# Editing a nanobody against elongation factor Ts

The target was elongation factor Ts from Candidatus Giovannonibacteria.

Target sequence: MTVSADSVKRLRELTGASVALCKKALEEAEGDTDKAIALLQKSSEAVALKKAERKTGAGVIDSYIHVNRRVGVLLELRCETDFVAKNAEFQALAHDLALHIAGMAPEDVIALMAQPYVKDPSTSIEELIKRAIGRFGEKIEVARFTRYEV

Starting nanobody, numbered sequentially along the chain: QVQLVESGGGVVQPGRSLRLSCAASGSIFRIYAMGWYRQAPGKQRELVASILVPLDIINYADSVKGRFTISRDNSKNTMYLQMNSLKPEDTAVYYCYAIATTSPGASPSDAEAYWGQGTQVTVSS

Co-folded model of the target and the binder:
Amino acid sequence: MTVSADSVKRLRELTGASVALCKKALEEAEGDTDKAIALLQKSSEAVALKKAERKTGAGVIDSYIHVNRRVGVLLELRCETDFVAKNAEFQALAHDLALHIAGMAPEDVIALMAQPYVKDPSTSIEELIKRAIGRFGEKIEVARFTRYEV
Amino acid sequence: QVQLVESGGGVVQPGRSLRLSCAASGSIFRIYAMGWYRQAPGKQRELVASILVPLDIINYADSVKGRFTISRDNSKNTMYLQMNSLKPEDTAVYYCYAIATTSPGASPSDAEAYWGQGTQVTVSS
């Protein structure tokens, strides 16, 4: 038990992963933060693969209309249960994605997933979603969006 | 091929102001976003402010909201960070970034991230 509380807090702030996952990753990495980050990325990807076969029976619709009224986005972000759909962090993710779409104008969901996230360009949108799947423990997907511009 | 150059850092007393600049140059077709990160000694890099360029959608970290202002000069591919009421906790290397495409006719899906080398801001008495 050589993992410090400060190290776990720092890693959680960097990655958004649960306290348990951050502690496990730091223990496996023998306190090396860069190795722990890589382990968490791999773990988040593995959790996302396991969830990919699930059905998403819940979710939110969110929108963004830019102040100039010439750009608008409608986004459907889905999850498995209403507990996650009602969660404030899930709803904030949906709004952040709507804002990202407004500014980055991806052609479709495939293009969206490959884009660097405007608030953290070291992370793709796909990686952002995989981290959310890991945090919430449910399949999460962008089902569809539309963007209008006049 | 895209280069970002920060300037305007320095040493100032608490309560003073600094204005950082980030100039983007090179083979730029379109810029979609620009922003600032900072990294203090012994800490991880954190977002300070970002701007989605086509719509000027701006986001600030809570720790700087109300004190820092991000802006752009559209004609020069230059972004600014006005830092007012500086505190010792603002001491860090400040990095700019941009998300941009470099080929004419490239779609937003081809945009990539580019980073500057950083400029030091030190706030001490």

All structures and binding outcomes here were computed, not measured.

## Round 1: position 50

Tyrosine in place of Ser50, in the nanobody's CDR2, was expected to help. The serine had only grazed Val118 and Lys119 in a target loop, whereas the tyrosine rested against Lys119. An aromatic ring can lie along the hydrocarbon part of a lysine side chain, which may explain the gain. It came even though the binder's Tyr37 lost a hydrogen bond to the target's Asp120. This design became the current lead.

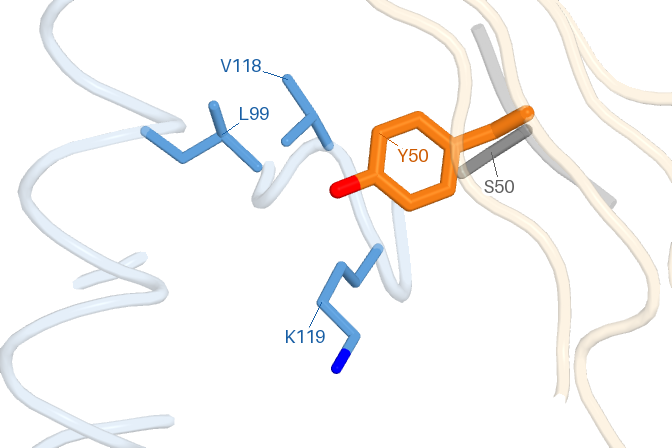
Tyrosine (orange) in place of Ser50 (gray), with the target's Leu99, Val118 and Lys119 (blue). Throughout, dashed lines are the polar contacts of just the one model drawn; the discussion ignores those that don't recur across predictions.

## Round 2: position 97

Phenylalanine in place of Tyr97, at the base of CDR3, was predicted to be severely damaging. The tyrosine had hydrogen-bonded to the backbone of the target's Val118 and leaned against Pro121. The variant could not be placed reliably on the target, so its contacts were unknown. Phenylalanine differs only in lacking the hydroxyl, which suggests that the hydrogen bond mattered greatly.

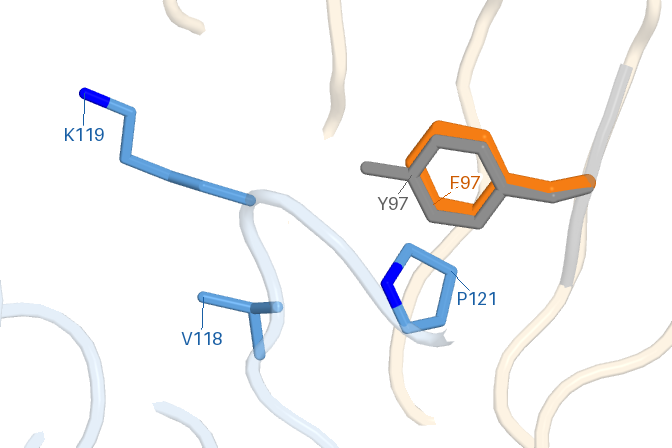
Phenylalanine in place of Tyr97, overlaid on the earlier design's pose, with the target's Val118, Lys119 and Pro121.

## Round 3: position 50

With aspartate in place of Tyr50, the nanobody was a poorer predicted binder. A negative charge might seem a natural partner for the target's Lys119, but the short aspartate hardly reached it and formed no salt bridge. The binder's Tyr37 regained its bond to the target's Asp120, yet that apparently could not make up for losing the ring.

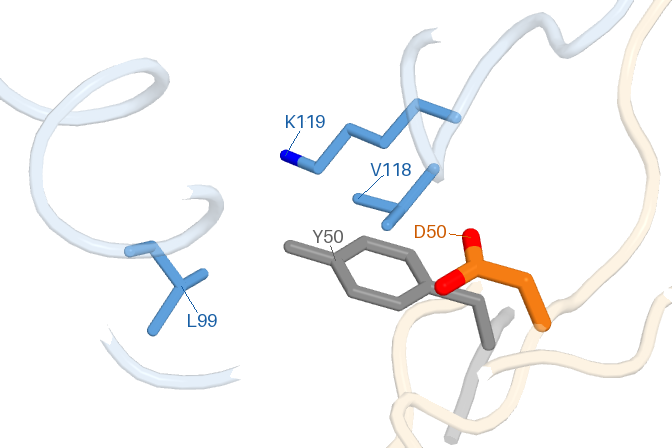
Aspartate in place of Tyr50, with the target's Leu99, Val118 and Lys119.

## Round 4: position 97

Aspartate in place of Tyr97 was expected to hurt badly. It still touched the target's Pro121 but made no hydrogen bond to Val118. The binder's Tyr37 switched its own backbone bond from the target's Lys119 to Val118, without rescuing the design. Aspartate is probably too short for this role, and its charged form has no hydrogen to donate.

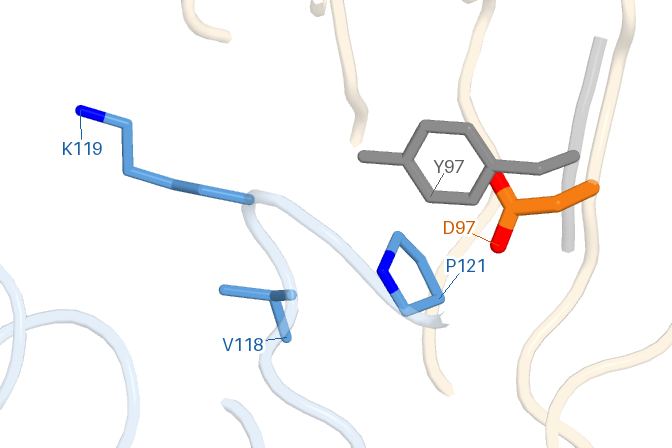
Aspartate in place of Tyr97, with the target's Val118, Lys119 and Pro121.

## Round 5: position 97

Valine in place of Tyr97 made a much poorer predicted binder. No trustworthy model of the complex emerged. Valine is small and nonpolar, so it presumably could neither reproduce the bond to the target's Val118 nor offer Pro121 the broad face of a ring.

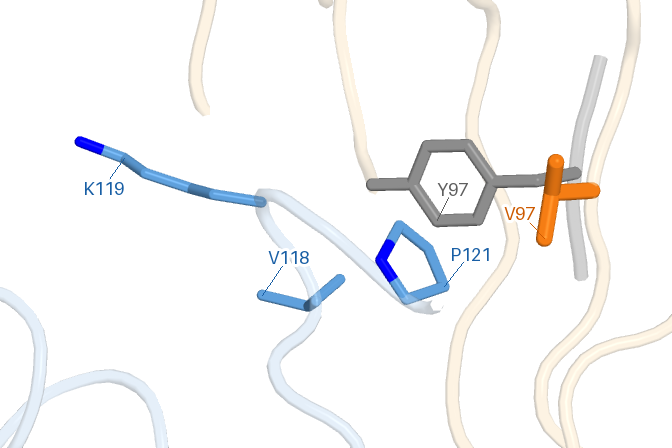
Valine in place of Tyr97, with the target's Val118, Lys119 and Pro121.

## Round 6: position 55

Serine in place of Leu55, in CDR2, was predicted to be damaging. The backbone at this position kept its hydrogen bond to the target's His66, and the serine still touched that residue. However, the leucine's contacts with Val71, on a target strand, and Ala102, on a helix, disappeared. Losing this nonpolar packing probably outweighed a new salt bridge between the binder's Arg45 and the target's Asp120.

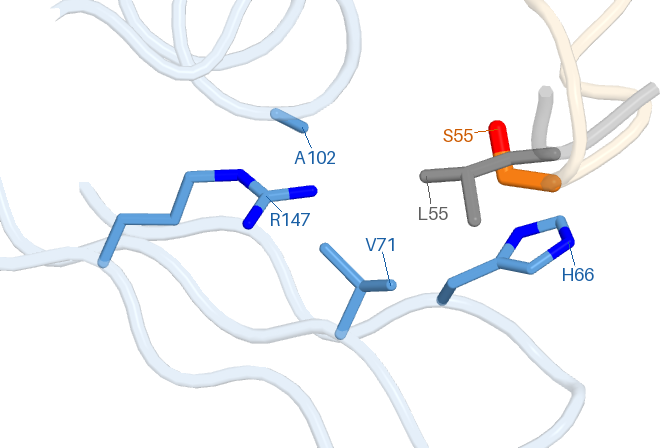
Serine in place of Leu55, with the target's His66, Val71, Ala102 and Arg147.

## Round 7: position 59

Aspartate in place of Asn59, also in CDR2, was expected to help a great deal. The asparagine had just brushed the target's Leu99, while the aspartate sat near the target's Asp96, a pairing of like charges that is normally unfavorable. Elsewhere, the binder's Leu52 met the target's Gly103 and its Ser109 bonded to the backbone of the target's Ala111, but other packing was lost. These contacts did not explain so large a gain. The design, carrying Tyr50 and Asp59, became the current lead.

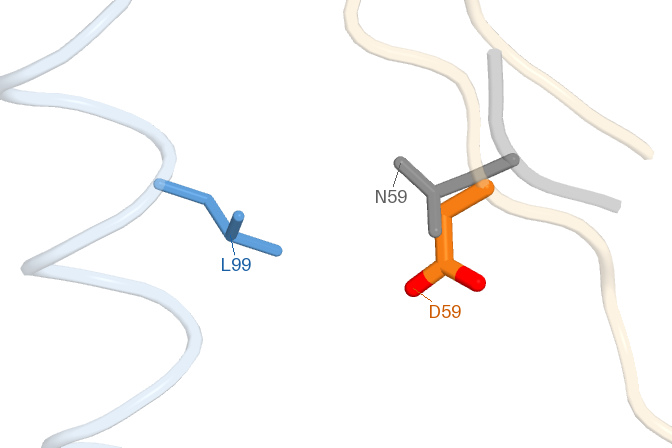
Aspartate in place of Asn59, with the target's Leu99.

## Round 8: position 97

Threonine in place of Tyr97 was predicted to be highly damaging. The bond to the target's Val118 vanished, and contact with Pro121 became marginal. Threonine has a hydroxyl too, but holds it close to the main chain, so the group probably needed tyrosine's length to reach its partner.

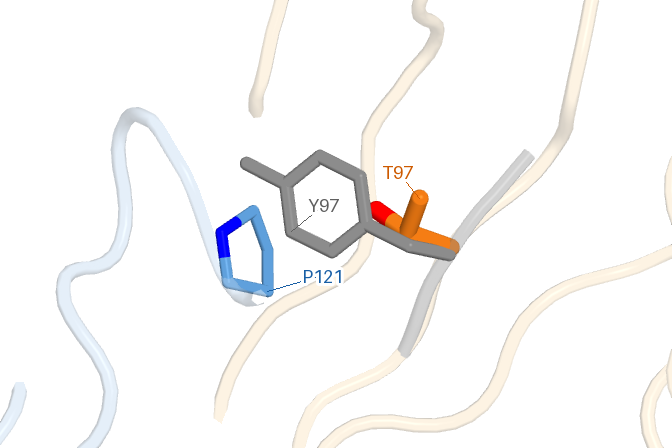
Threonine in place of Tyr97, the old binder overlaid on the new pose, with the target's Pro121.

## Round 9: position 108

Arginine in place of Pro108, in CDR3, was predicted to be tolerated, with no clear gain or loss. The proline had skimmed the target's Met104, Gln115 and Pro116. The arginine lay against Met104 and hydrogen-bonded to its backbone, while the binder's Ser109 lost its bond to the target's Ala111. The cost of confining a long, charged side chain may have offset the new contacts. The current lead kept its proline.

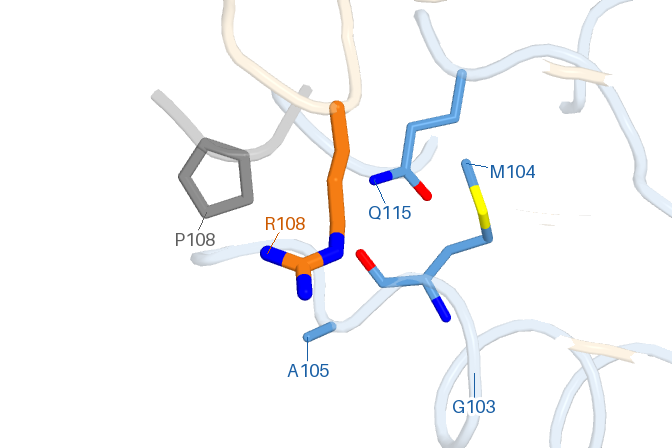
Arginine in place of Pro108, with the target's Gly103, Met104, Ala105 and Gln115.

## Round 10: position 97

With lysine in place of Tyr97, the design was a far poorer predicted binder. The lysine did find a backbone hydrogen bond, but to the target's Lys119 instead of Val118, and it did not pack against Pro121. The binder's Ile99 also lost contact with the target's Val118. A flexible donor seemed to be no substitute for a hydroxyl held on a rigid ring.

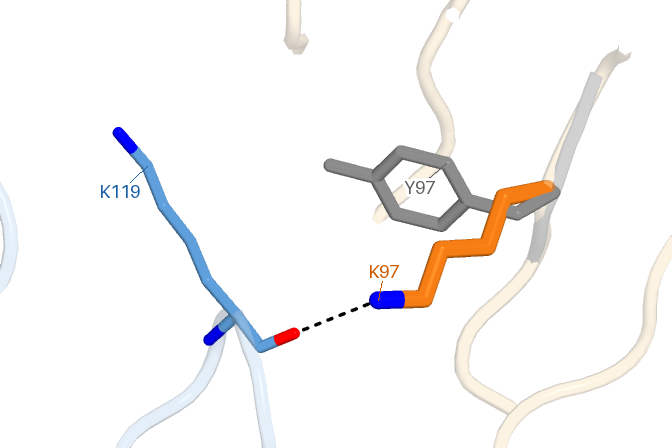
Lysine in place of Tyr97, the old binder overlaid on the new pose, with the target's Lys119.

## Round 11: position 52

Glutamate in place of Leu52, in CDR2, was expected to hurt severely. The leucine had nestled against the target's Gly103 and Val118, bridging a helix and a loop. The variant's position on the target was too uncertain to read. A likely reason is that burying a carboxylate there would strip away its water without supplying a positive partner.

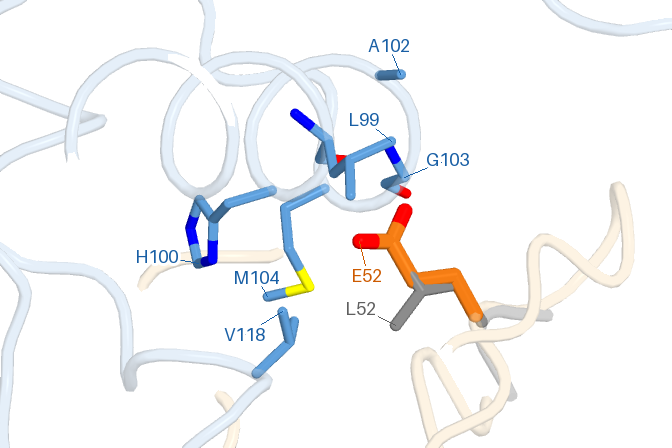
Glutamate in place of Leu52, overlaid on the earlier design's pose, with the target's Leu99, His100, Ala102, Gly103, Met104 and Val118.

## Round 12: position 97

Glutamine in place of Tyr97 was predicted to be very damaging. It kept contact with the target's Pro121, but its amide made no bond to Val118, and the binder's Trp115 came away from Pro121. A new salt bridge between the binder's Asp59 and the target's Lys119 did not compensate. Again, the missing bond to Val118 was a plausible cause.

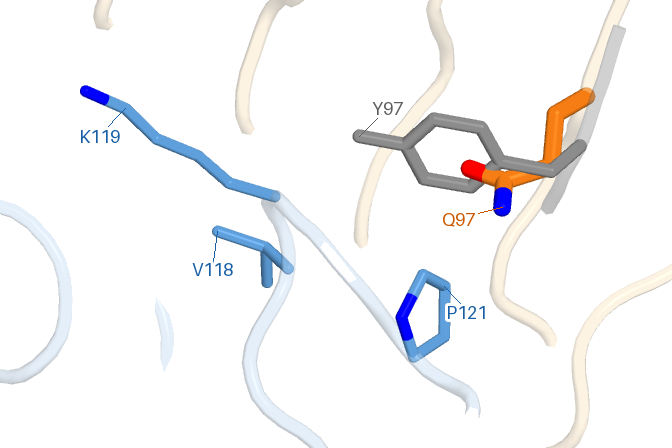
Glutamine in place of Tyr97, with the target's Val118, Lys119 and Pro121.

## Round 13: position 50

Serine in place of Tyr50, restoring the original residue, gave a poorer predicted binder. As before, serine made only glancing contact with the target's Val118 and Lys119. The binder's Asp59 formed a salt bridge with Lys119 and was no longer close to the target's Asp96. Despite that seemingly better arrangement of charges, the prediction preferred tyrosine, showing that its benefit persisted alongside Asp59.

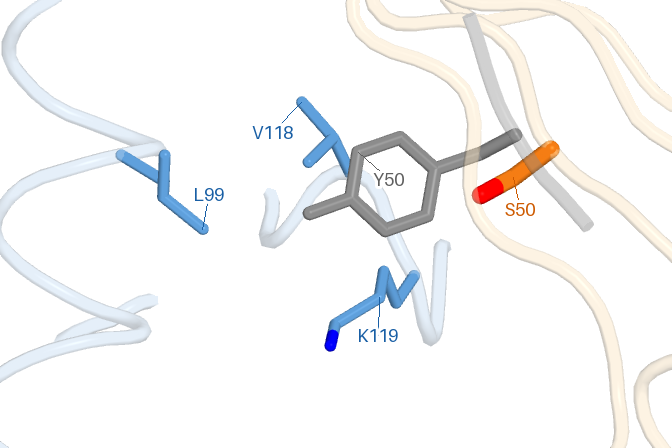
Serine in place of Tyr50, with the target's Leu99, Val118 and Lys119.

## Round 14: position 97

Aspartate in place of Tyr97, this time in a design carrying Asp59, was again expected to hurt greatly. It made no bond to the target's Val118 and scarcely reached Pro121. The binder's Tyr37 picked up contact with Pro121, as in round 4, but apparently could not stand in for the missing tyrosine.

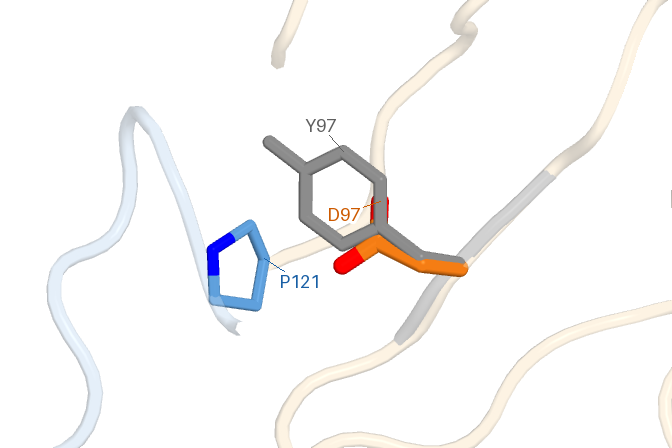
Aspartate in place of Tyr97, the old binder overlaid on the new pose, with the target's Pro121.

## Round 15: position 108

Methionine in place of Pro108 was predicted to be advantageous. It settled against the target's Met104, Gln115 and Pro116, which the proline had only skimmed. The binder's Leu52 also gained contact with the target's Met104, although its Ser109 lost the bond to the target's Ala111. Methionine is long and flexible like arginine but uncharged, which may have let it fill this largely nonpolar patch at less cost. This design became the current lead.

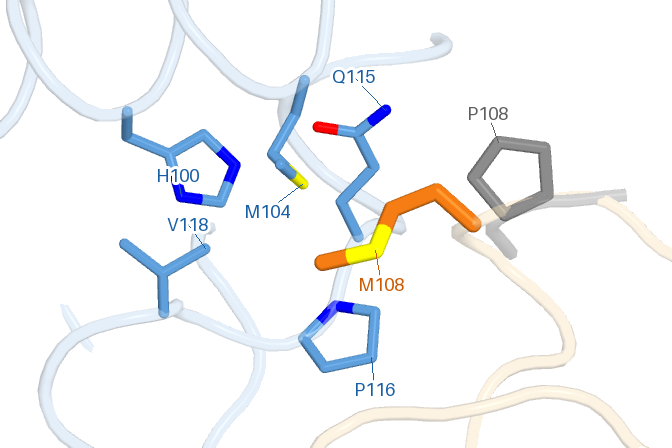
Methionine in place of Pro108, the old binder overlaid on the new pose, with the target's His100, Met104, Gln115, Pro116 and Val118.

## Round 16: position 50

Arginine in place of Tyr50 made a far poorer predicted binder. The variant had no dependable placement on the target, so any explanation is tentative. The edit removed the ring that had rested against the target's Lys119 and would have put a positive charge beside that lysine, inviting repulsion.

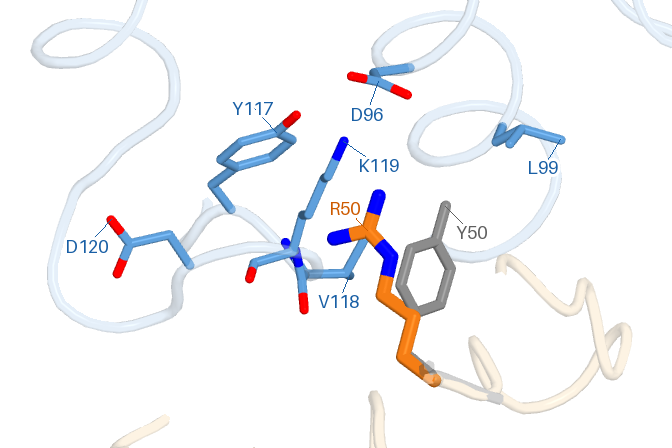
Arginine in place of Tyr50, overlaid on the earlier design's pose, with the target's Asp96, Leu99, Tyr117, Val118, Lys119 and Asp120.

## The best design and what the target wants

The best design came from round 15 and carried Tyr50, Asp59 and Met108. It was a far better predicted binder than the starting nanobody, and its interface was modelled with confidence.

Final sequence: QVQLVESGGGVVQPGRSLRLSCAASGSIFRIYAMGWYRQAPGKQRELVAYILVPLDIIDYADSVKGRFTISRDNSKNTMYLQMNSLKPEDTAVYYCYAIATTSPGASMSDAEAYWGQGTQVTVSS

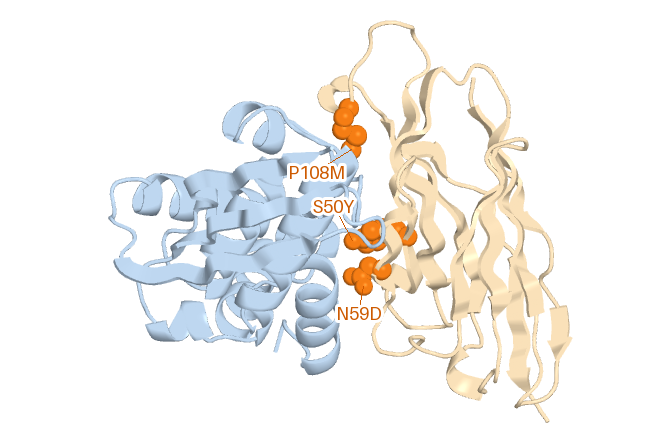
The whole final complex, with the target in pale blue, the binder in pale orange and the side chains that differ from the start as orange spheres.

The predictions favored a close grip on the target's loop from Val118 to Pro121. Binder position 97 needed tyrosine, probably because it combined a hydrogen bond to the Val118 backbone with a ring against Pro121. Every replacement tried there was expected to hurt badly. At position 50, tyrosine against the target's Lys119 was preferred over serine, aspartate and especially arginine. The binder's Tyr37, Ile99 and Trp115 also held this loop, though they were never varied.

Around that loop, the predictions favored sizeable nonpolar side chains. The binder's Leu52 covered the target's Gly103, Met104 and Val118, its Leu55 met His66 and Val71, and its Met108 reached Met104, Gln115 and Pro116. Aspartate was strongly preferred over asparagine at binder position 59, for reasons the contacts left unclear.

The predictions argued against replacing Tyr97, putting a negative charge at position 52, or shrinking position 50 or 55 to a small polar residue. New salt bridges elsewhere did not make up for lost packing in the variants that gained them.